Biochemist: The target is an NADPH-dependent FMN reductase-like domain-containing protein from Bacteroidota: MSEILIINGSARLNGDTQKYISRLMEGLDYQQINLLEHYFLPYHYDNRYPPEDQFEGFAKEMLYHKHIVFATPVYWYAMSGRMKNFFDRLTDWVTTKKEVGRNLKGKTVQLIAVGTDGDLPDGFITPFMRTATYLEMDFKRYQYFNSGNLITEDELTEIRKSFFSFMQD

The starting binder is this nanobody: EVQLVESGGGVVQPGGSLRLSCAASGSIPRIDVMAWYRQAPGKQRELVALIYRKGTIWSADSVKGRFTISRVNAKDTVYLQMNSLRPEDTALYYCYMLIAERYYFIGYWGQGTLVTVSS

Predicted structure:
């Protein structure tokens, strides 16, 4: 069983975000959730969702894995809408499903962001850091990929080494 | 190897002021985010404030108007000016920095500096 869970918020299964995940994770054992493949509603204050809502199913995957990787394209200077919807729904895990939120303690978090600009806008990382802090998870690292820039094999090797160094427990 | 060294903690009376500093040592190419966390005994660690390289700031509501984060990029140093201190500000304060490696940014933690606010 892999110890790595990637939560992918891309609007496309075969876009730049997925291409970068595939290159980074080549030859590694991991599990991936593509949020676009799952039906889940935005957060409701009454916590009522139709039976086909799939958000509760993500709890099992989050709890099983030691290392959580959020992967998102940069849409309008922020995480994708699907990733934001996922984050809004984390409310369930600190209200009606508190045992899930409590059992995230000590897991690591990495962020992968993919965009076309030279760097991430200021403020992009803050929601991930604050959410990790609130859930007592360890925000270890982030990586920004400019989809217009080629990455050499030597560069990829160094990136993988760093990515792995936070996952060797 | 990068090391973060905090200083400036101590004992102070309510209403007093302290200035924390934290410097990164080693081969430091660039630091994206510098931050201060705190953890009171028996409490969950909380993010107090952060500052991006270009100066964008976020701070917790509990410290807005009293604490000011700043950074000096040429010295790889972050500061936390803490004014109007209250007993609930008593905590171990940690420096945190997201430091550029060649292709990515890695978080580093300091060892912490103790702030005690008591009459």
């Amino acid at each position: 069983m892999s110890e790595i869970l990637i939560i992918n918020g891309s609007a496309r299964l075969n876009g730049d975000t997925q291409k970068y995940i595939s290159r980074l994770m080549e030859g590694l054992d991991y599990q991936q959730i593509n949020l676009l493949e799952h039906y889940f509603l935005p957060y409701h204050y009454d916590n009522r969702y139709p039976p086909e809502d799939q958000f509760e199913g993500f709890a099992k995957e989050m709890l099983y894995h030691k290392h959580i990787v959020f992967a998102t394209p940069v849409y309008w200077y922020a995480m994708s809408g699907r990733m934001k919807n996922f984050f809004d729904r984390l409310t369930d895990w600190v209200t009606t499903k508190k045992e899930v939120g409590r059992n995230l303690k000590g897991k690591t978090v990495q962020l992968i962001a993919v965009g076309t600009d030279g760097d991430l806008p200021d403020g992009f990382i803050t929601p991930f850091m604050r959410t990790a802090t609130y859930l007592e998870m360890d925000f270890k690292r982030y990586q920004y990929f400019n989809s217009g820039n080629l990455i050499t094999e030597d560069e990829l090797t160094e990136i993988r080494k760093s990515f792995f160094s936070f996952m060797q427990d | 190897e990068v090391q973060l060294v905090e200083s400036g903690g101590g004992v102070v009376q309510p209403g007093g002021s302290l200035r924390l500093s934290c410097a990164a040592s080693g081969s430091i190419p660039r630091i994206d985010v510098m931050a201060w966390y705190r953890q009171a005994p028996g409490k969950q660690r909380e993010l107090v404030a952060l500052i991006y390289r270009k100066g964008t700031i976020w701070s917790a509501d509990s410290v807005k108007g009293r604490f000011t984060i700043s950074r000096v990029n040429a010295k790889d140093t972050v500061y936390l000016q803490m004014n109007s201190l209250r007993p609930e500000d008593t905590a171990l304060y940690y420096c945190y920095m997201l430091i550029a490696e060649r292709y990515y940014f890695i978080g580093y933690w300091g060892q912490g500096t103790l702030v005690t606010v008591s009459s």

Structural biologist: Every structure and effect described here is predicted by computation, not measured.

Biochemist: What happens with Leu98 to Gln, Tyr103 to Ser and Tyr104 to Phe, numbering sequentially along the nanobody?

Structural biologist: The design ranks far worse than the start, our reference until something beats it. In the binder's CDR3 loop, Leu98 originally rests against target Phe139 and Tyr142, while both tyrosines touch target Ile159. Polar replacements at 98 and 103 may weaken that packing, but the variant has no reliable pose to confirm it.

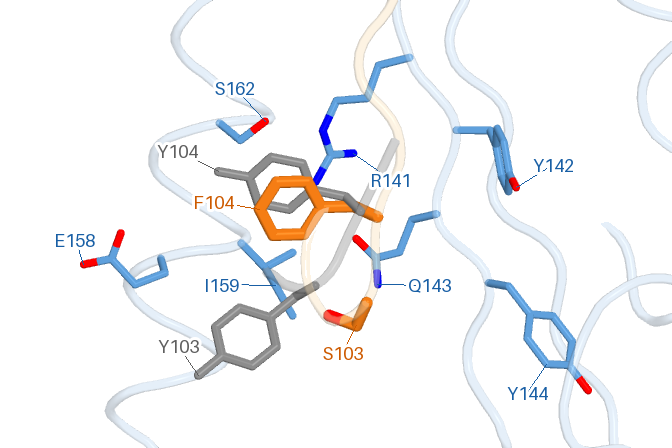
Tyr104 to Phe and Tyr103 to Ser overlaid on the reference pose, with old side chains gray, new ones orange, and target residues, including Arg141 and Ile159, blue. Here and below, any dashes link polar atoms that lie close in one sampled model; the text counts only contacts that most of the models share.

Biochemist: What about Trp58 to Glu with Tyr103 to His?

Structural biologist: That is a predicted loss. In CDR2, Trp58 lies against target Arg130, whereas glutamate meets Thr126 instead. His103 hydrogen bonds to target Glu155 but gives up tyrosine's backbone bond to Gln143 and its packing against Glu158 and Ile159. A new salt bridge from binder Arg102 to target Glu158 apparently cannot compensate.

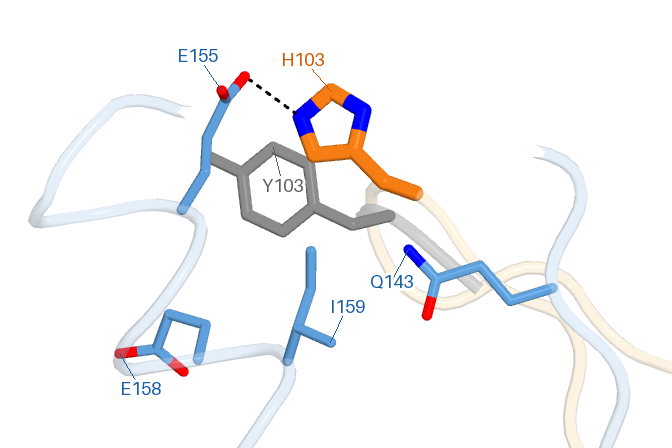
Tyr103 to His beside target Gln143, Glu155, Glu158 and Ile159.

Biochemist: And Tyr52 to Phe with Tyr96 to Arg?

Structural biologist: It comes out far behind, with no dependable placement. Phenylalanine lacks the hydroxyl of CDR2's Tyr52, which hydrogen bonds to target Gly123, Ile125 and Thr126. Arginine brings charge to where CDR3's Tyr96 meets the target's hydrophobic Met129. Either could hurt.

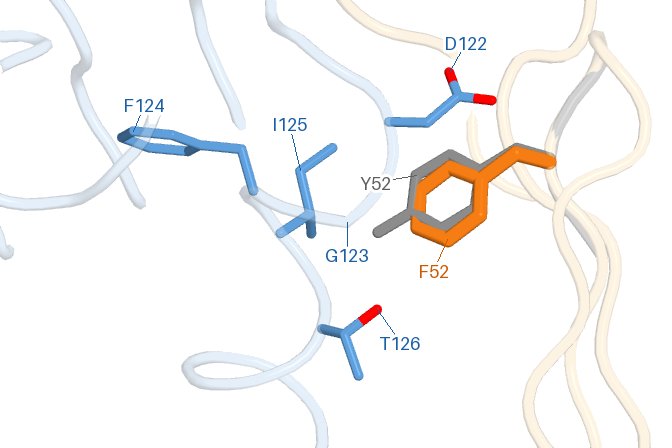
Tyr52 to Phe overlaid on the reference pose, near target Asp122 through Thr126.

Biochemist: How do Thr56 to Asn, Tyr104 to Leu and Ile106 to Gly fare?

Structural biologist: The calculation strongly disfavors them. In the reference, CDR2's Thr56 hydrogen bonds to target Asp122, Tyr104 sits against target Arg141, Ile159 and Ser162, and CDR3's Ile106 touches target Phe166. The new pose is uncertain, but removing a ring and an entire side chain plausibly costs packing.

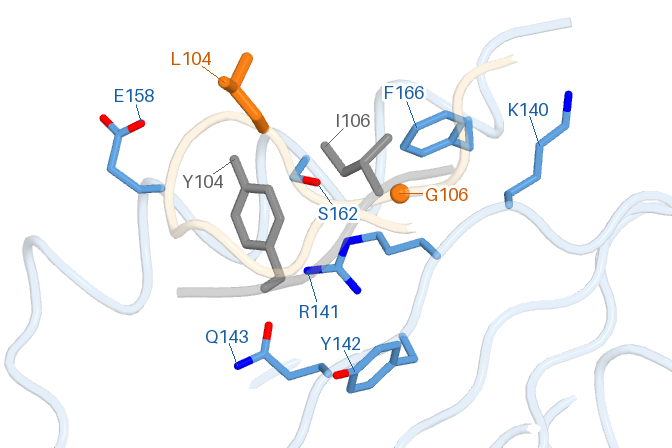
Tyr104 to Leu and Ile106 to Gly overlaid on the reference pose, near target Arg141, Ser162 and Phe166.

Biochemist: Suppose Tyr52 to Phe comes with Tyr103 to Lys?

Structural biologist: The predicted loss is large. Lysine might seem suited to target Glu155 and Glu158, but it lacks the flat ring that lies against them, and binder position 52 again loses its hydroxyl. No trustworthy pose emerges to separate these explanations.

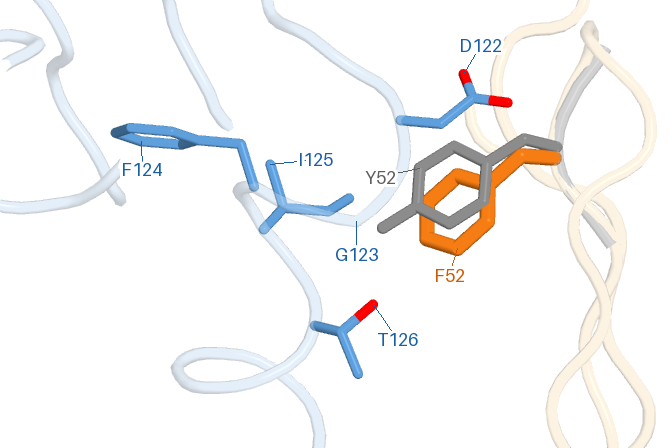
Tyr52 to Phe beside target Gly123, Ile125 and Thr126.

Biochemist: What of Tyr52 to Asn, Tyr103 to Ile and Phe105 to Pro?

Structural biologist: This ranks far worse, and its placement is unresolved. In CDR3, Phe105 pairs backbone to backbone with target Tyr142, on a strand. Proline has no amide hydrogen and could disrupt that pairing, though losing both tyrosines may matter as much.

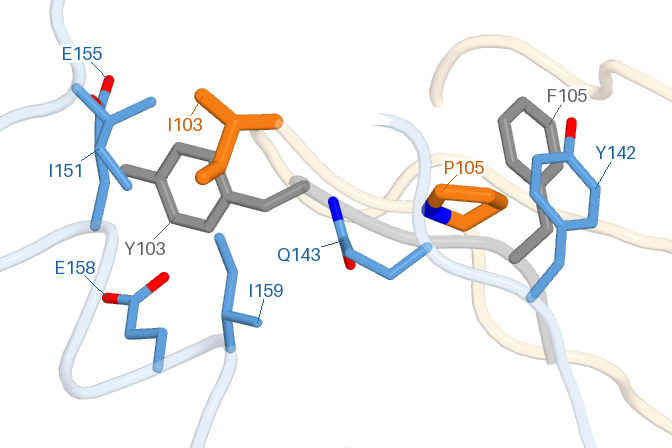
Tyr103 to Ile and Phe105 to Pro near target Tyr142, Gln143 and Ile159.

Biochemist: And Lys54 to Pro with Tyr96 to His?

Structural biologist: The pair falls far behind in the prediction. Proline cannot keep the salt bridge from CDR2's Lys54 to target Asp119, and histidine offers target Met129 a smaller, more polar ring. Without a credible new pose, both explanations remain inferences.

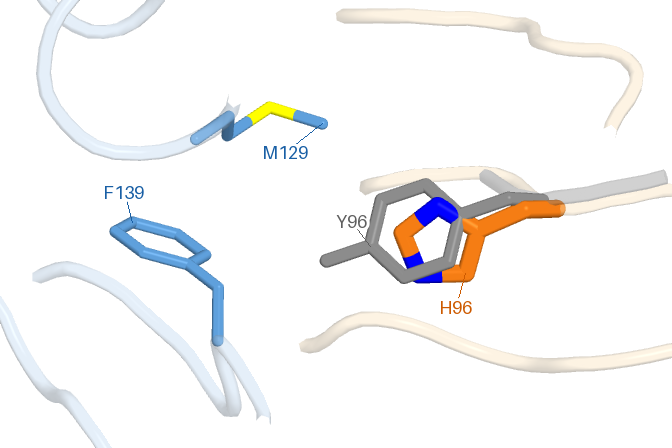
Tyr96 to His beside target Met129 and Phe139.

Biochemist: What does Thr56 to Trp with Ile106 to Thr do?

Structural biologist: It is heavily disfavored. Trp56 leans on target Asp122 and Gly123 but loses the hydrogen bond to Asp122, and binder Lys54 loses its salt bridge, perhaps displaced by the bulky ring. Thr106 still reaches target Phe166, although with a less hydrophobic surface.

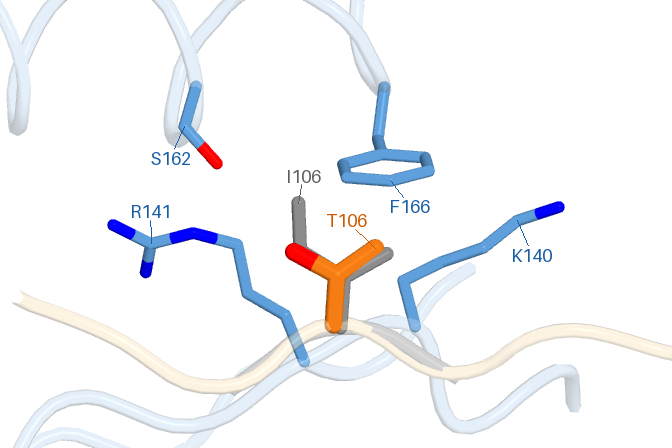
Ile106 to Thr near target Arg141 and Phe166.

Biochemist: How about Tyr52 to Lys, Trp58 to Phe and Tyr96 to Val?

Structural biologist: They bring a large predicted loss and no reliable pose. The original rings all meet one target helix, at Thr126, Arg130 and Met129 respectively. Flexible or smaller side chains probably cover it less well.

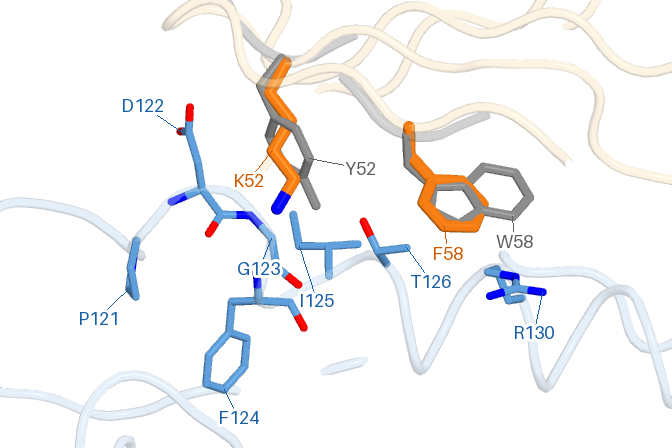
Tyr52 to Lys and Trp58 to Phe overlaid on the reference pose, near target Asp122, Thr126 and Arg130.

Biochemist: And Tyr52 to Phe with Leu98 to Val?

Structural biologist: That ranks worse. Phe52 stays against target Asp122 and Gly123, but tyrosine's hydrogen bonds vanish, suggesting the ring alone is insufficient. Val98 keeps target Tyr142 and trades Phe139 for Ile125. Elsewhere in the binder, Arg53 takes over Lys54's salt bridge, and Thr56 loses its hydrogen bond.

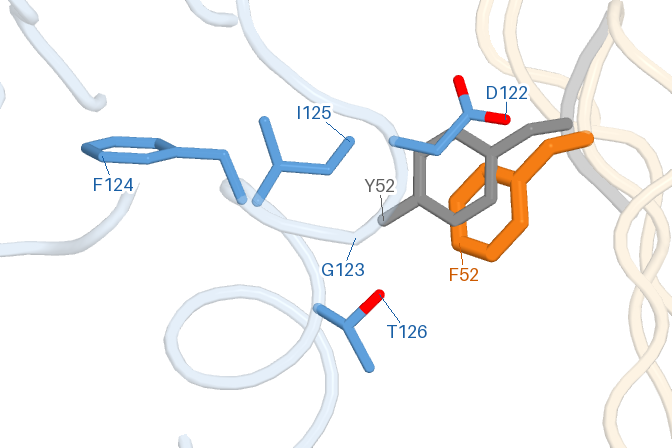
Tyr52 to Phe beside target Asp122, Gly123 and Thr126.

Biochemist: What follows from Lys54 to Gly with Leu98 to Ile?

Structural biologist: The design comes out behind. Gly54 only grazes target Asp122, and the salt bridge to Asp119 is gone. Ile98 retains target Tyr142 but not Phe139, so side-chain branching may matter even at equal size.

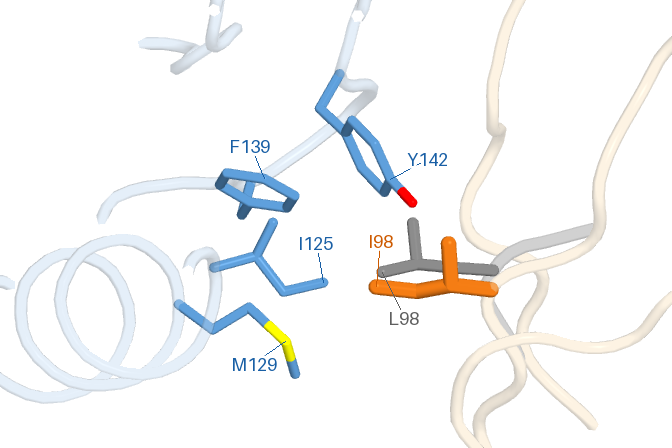
Leu98 to Ile among target Ile125, Met129, Phe139 and Tyr142.

Biochemist: What about Thr56 to Ser with Tyr104 to Phe?

Structural biologist: That is a predicted gain, and both replacements enter the new reference. Ser56 preserves the hydrogen bond to target Asp122. Phe104 keeps tyrosine's contacts with target Arg141, Ile159 and Ser162 while adding Gln143 and Phe163. Without its hydroxyl, the ring may settle better into this partly hydrophobic site. Neither replacement is isolated, however, and Phe104 also appeared in the first design, which lost heavily.

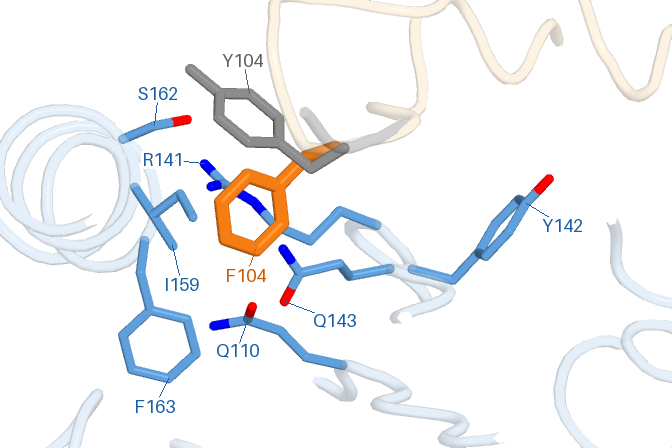
Tyr104 to Phe among target Arg141, Gln143, Ile159 and Phe163.

Biochemist: From there, how do Tyr96 to Phe, Phe105 to Ser and Ile106 to Val fare?

Structural biologist: The design ranks better and becomes the reference, carrying all three forward. Phe96 stays against target Met129 but loses the hydrogen bond to Phe139's backbone. Ser105 keeps its backbone pairing and packing with target Tyr142 and adds a hydrogen bond to it. Val106 touches target Arg141, as Ile106 does in the preceding reference. The added bond may help, but the gain belongs to the set.

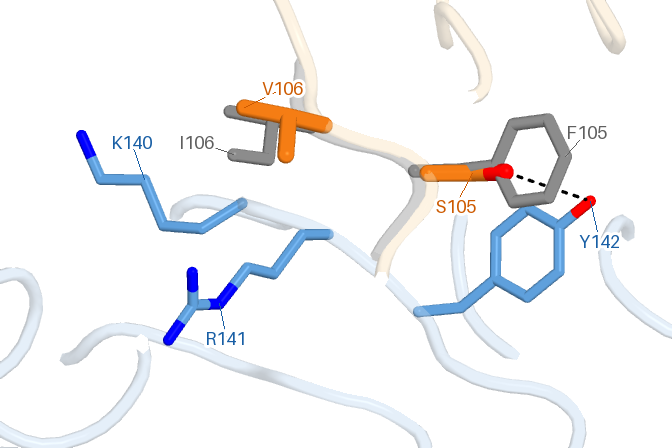
Phe105 to Ser and Ile106 to Val along target Lys140, Arg141 and Tyr142.

Biochemist: And Tyr52 to Phe, Trp58 to Phe and Tyr103 to Glu?

Structural biologist: The calculation strongly disfavors that combination. Position 52 loses its hydrogen bonds, while Phe58 loses target Thr126 and scarcely reaches Arg130. Glu103 keeps the backbone bond to target Gln143 but puts negative charge beside Glu155, probably causing repulsion.

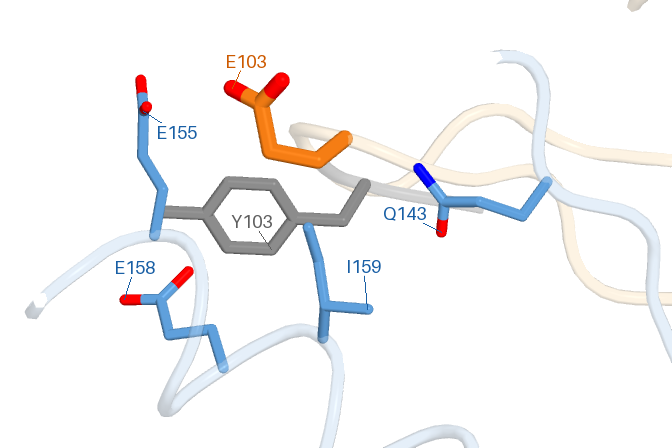
Tyr103 to Glu near target Gln143, Glu155 and Glu158.

Biochemist: What happens with Phe96 to Leu and Phe104 to Met?

Structural biologist: They rank far worse, leaving the pose uncertain. Both replacements remain hydrophobic, so ring shape may be what counts, whether against target Met129 for position 96, around target Ile159 and Phe163 for 104, or both.

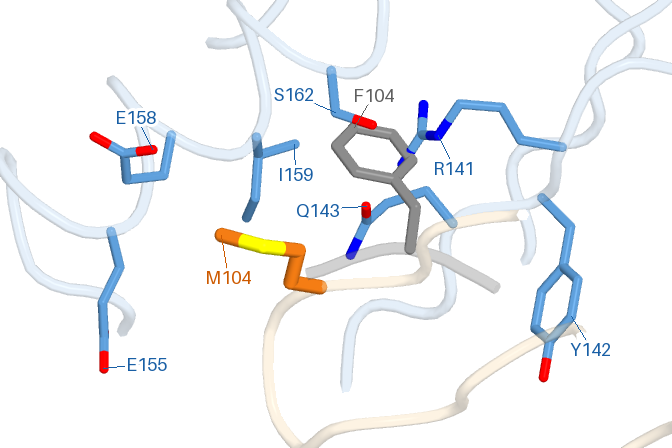
Phe104 to Met near target Arg141, Ile159 and Ser162.

Biochemist: How about Asp32 to Ser, Leu50 to Trp and Tyr103 to Thr?

Structural biologist: It comes out far behind, which the new contacts alone do not explain. In CDR1, Ser32 still hydrogen bonds to target Tyr142. In CDR2, Trp50 adds target Arg130 to leucine's contacts with Thr126 and Met129. Thr103 gains bonds to target Gln143 and Tyr144. The cost may lie in lost packing: position 103 leaves target Glu155, Glu158 and Ile159, and binder Phe104 loses target Phe163.

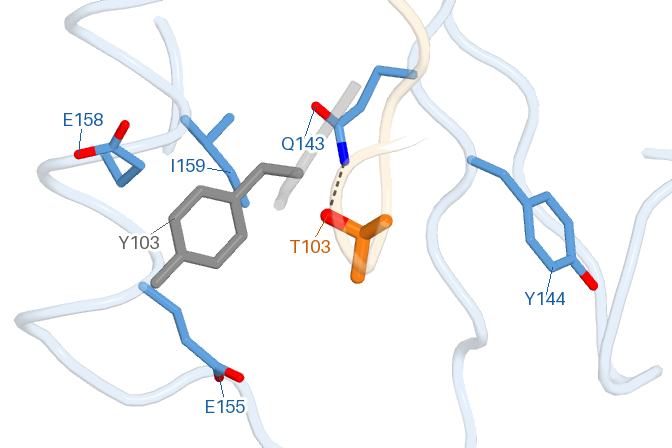
Tyr103 to Thr near target Gln143, Tyr144 and Ile159.

Biochemist: And Leu50 to Arg with Tyr103 to Trp?

Structural biologist: The predicted loss is large, with no dependable placement. Arginine introduces charge where leucine meets target Met129, and tryptophan may be too bulky for tyrosine's place against target Glu155, Glu158 and Ile159.

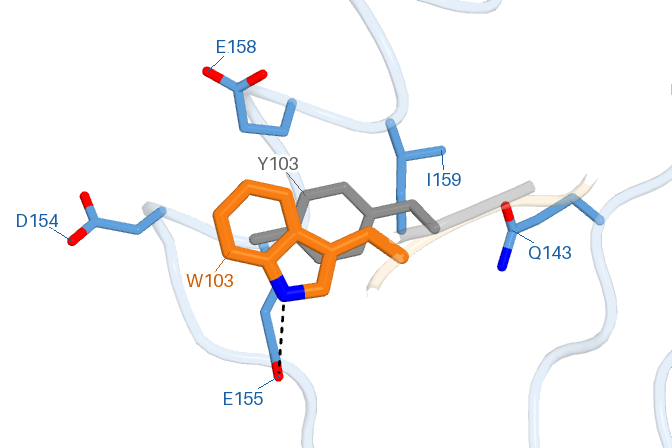
Tyr103 to Trp beside target Glu155, Glu158 and Ile159.

Biochemist: Which design is best overall?

Structural biologist: The one combining Thr56 to Ser, Tyr96 to Phe, Tyr104 to Phe, Phe105 to Ser and Ile106 to Val. It ranks far better than the start, with a confidently predicted interface. Its sequence is: EVQLVESGGGVVQPGGSLRLSCAASGSIPRIDVMAWYRQAPGKQRELVALIYRKGSIWSADSVKGRFTISRVNAKDTVYLQMNSLRPEDTALYYCFMLIAERYFSVGYWGQGTLVTVSS

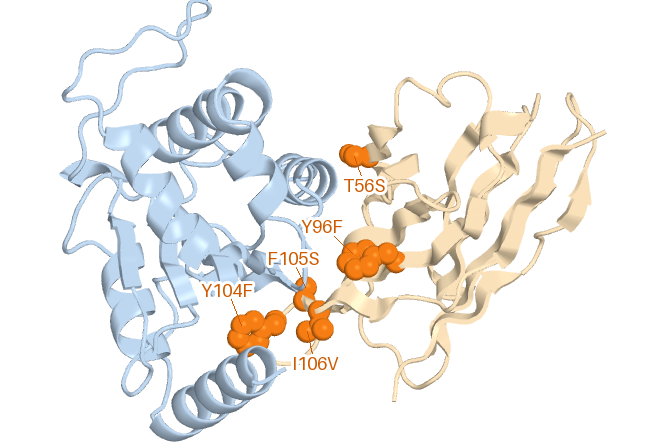
The whole final complex, with the target pale blue, the binder pale orange and side chains that differ from the start as orange spheres.

Biochemist: So what does this target want from a binder?

Structural biologist: The predictions favor a CDR3 whose backbone, at 103, 105 and 107, bonds along target Lys140 to Gln143, with rings covering the neighboring helices. That means binder Phe96 against target Met129, Tyr103 against target Glu155, Glu158 and Ile159, and Phe104 reaching target Phe163. Leucine suits binder position 98, serine 105 and valine 106.

In CDR2, they favor Tyr52 with its hydroxyl bonded near target Thr126, Lys54 paired with target Asp119, a small hydroxyl-bearing residue at 56 for target Asp122, and binder Leu50 and Trp58 against the helix.

Since replacements always come in groups, individual blame is tentative. Still, the predictions argue against replacing binder Tyr52 or Tyr103, losing the six-membered rings at 96 and 104, removing the charge at 54, or introducing bulk at 56 or proline at 105.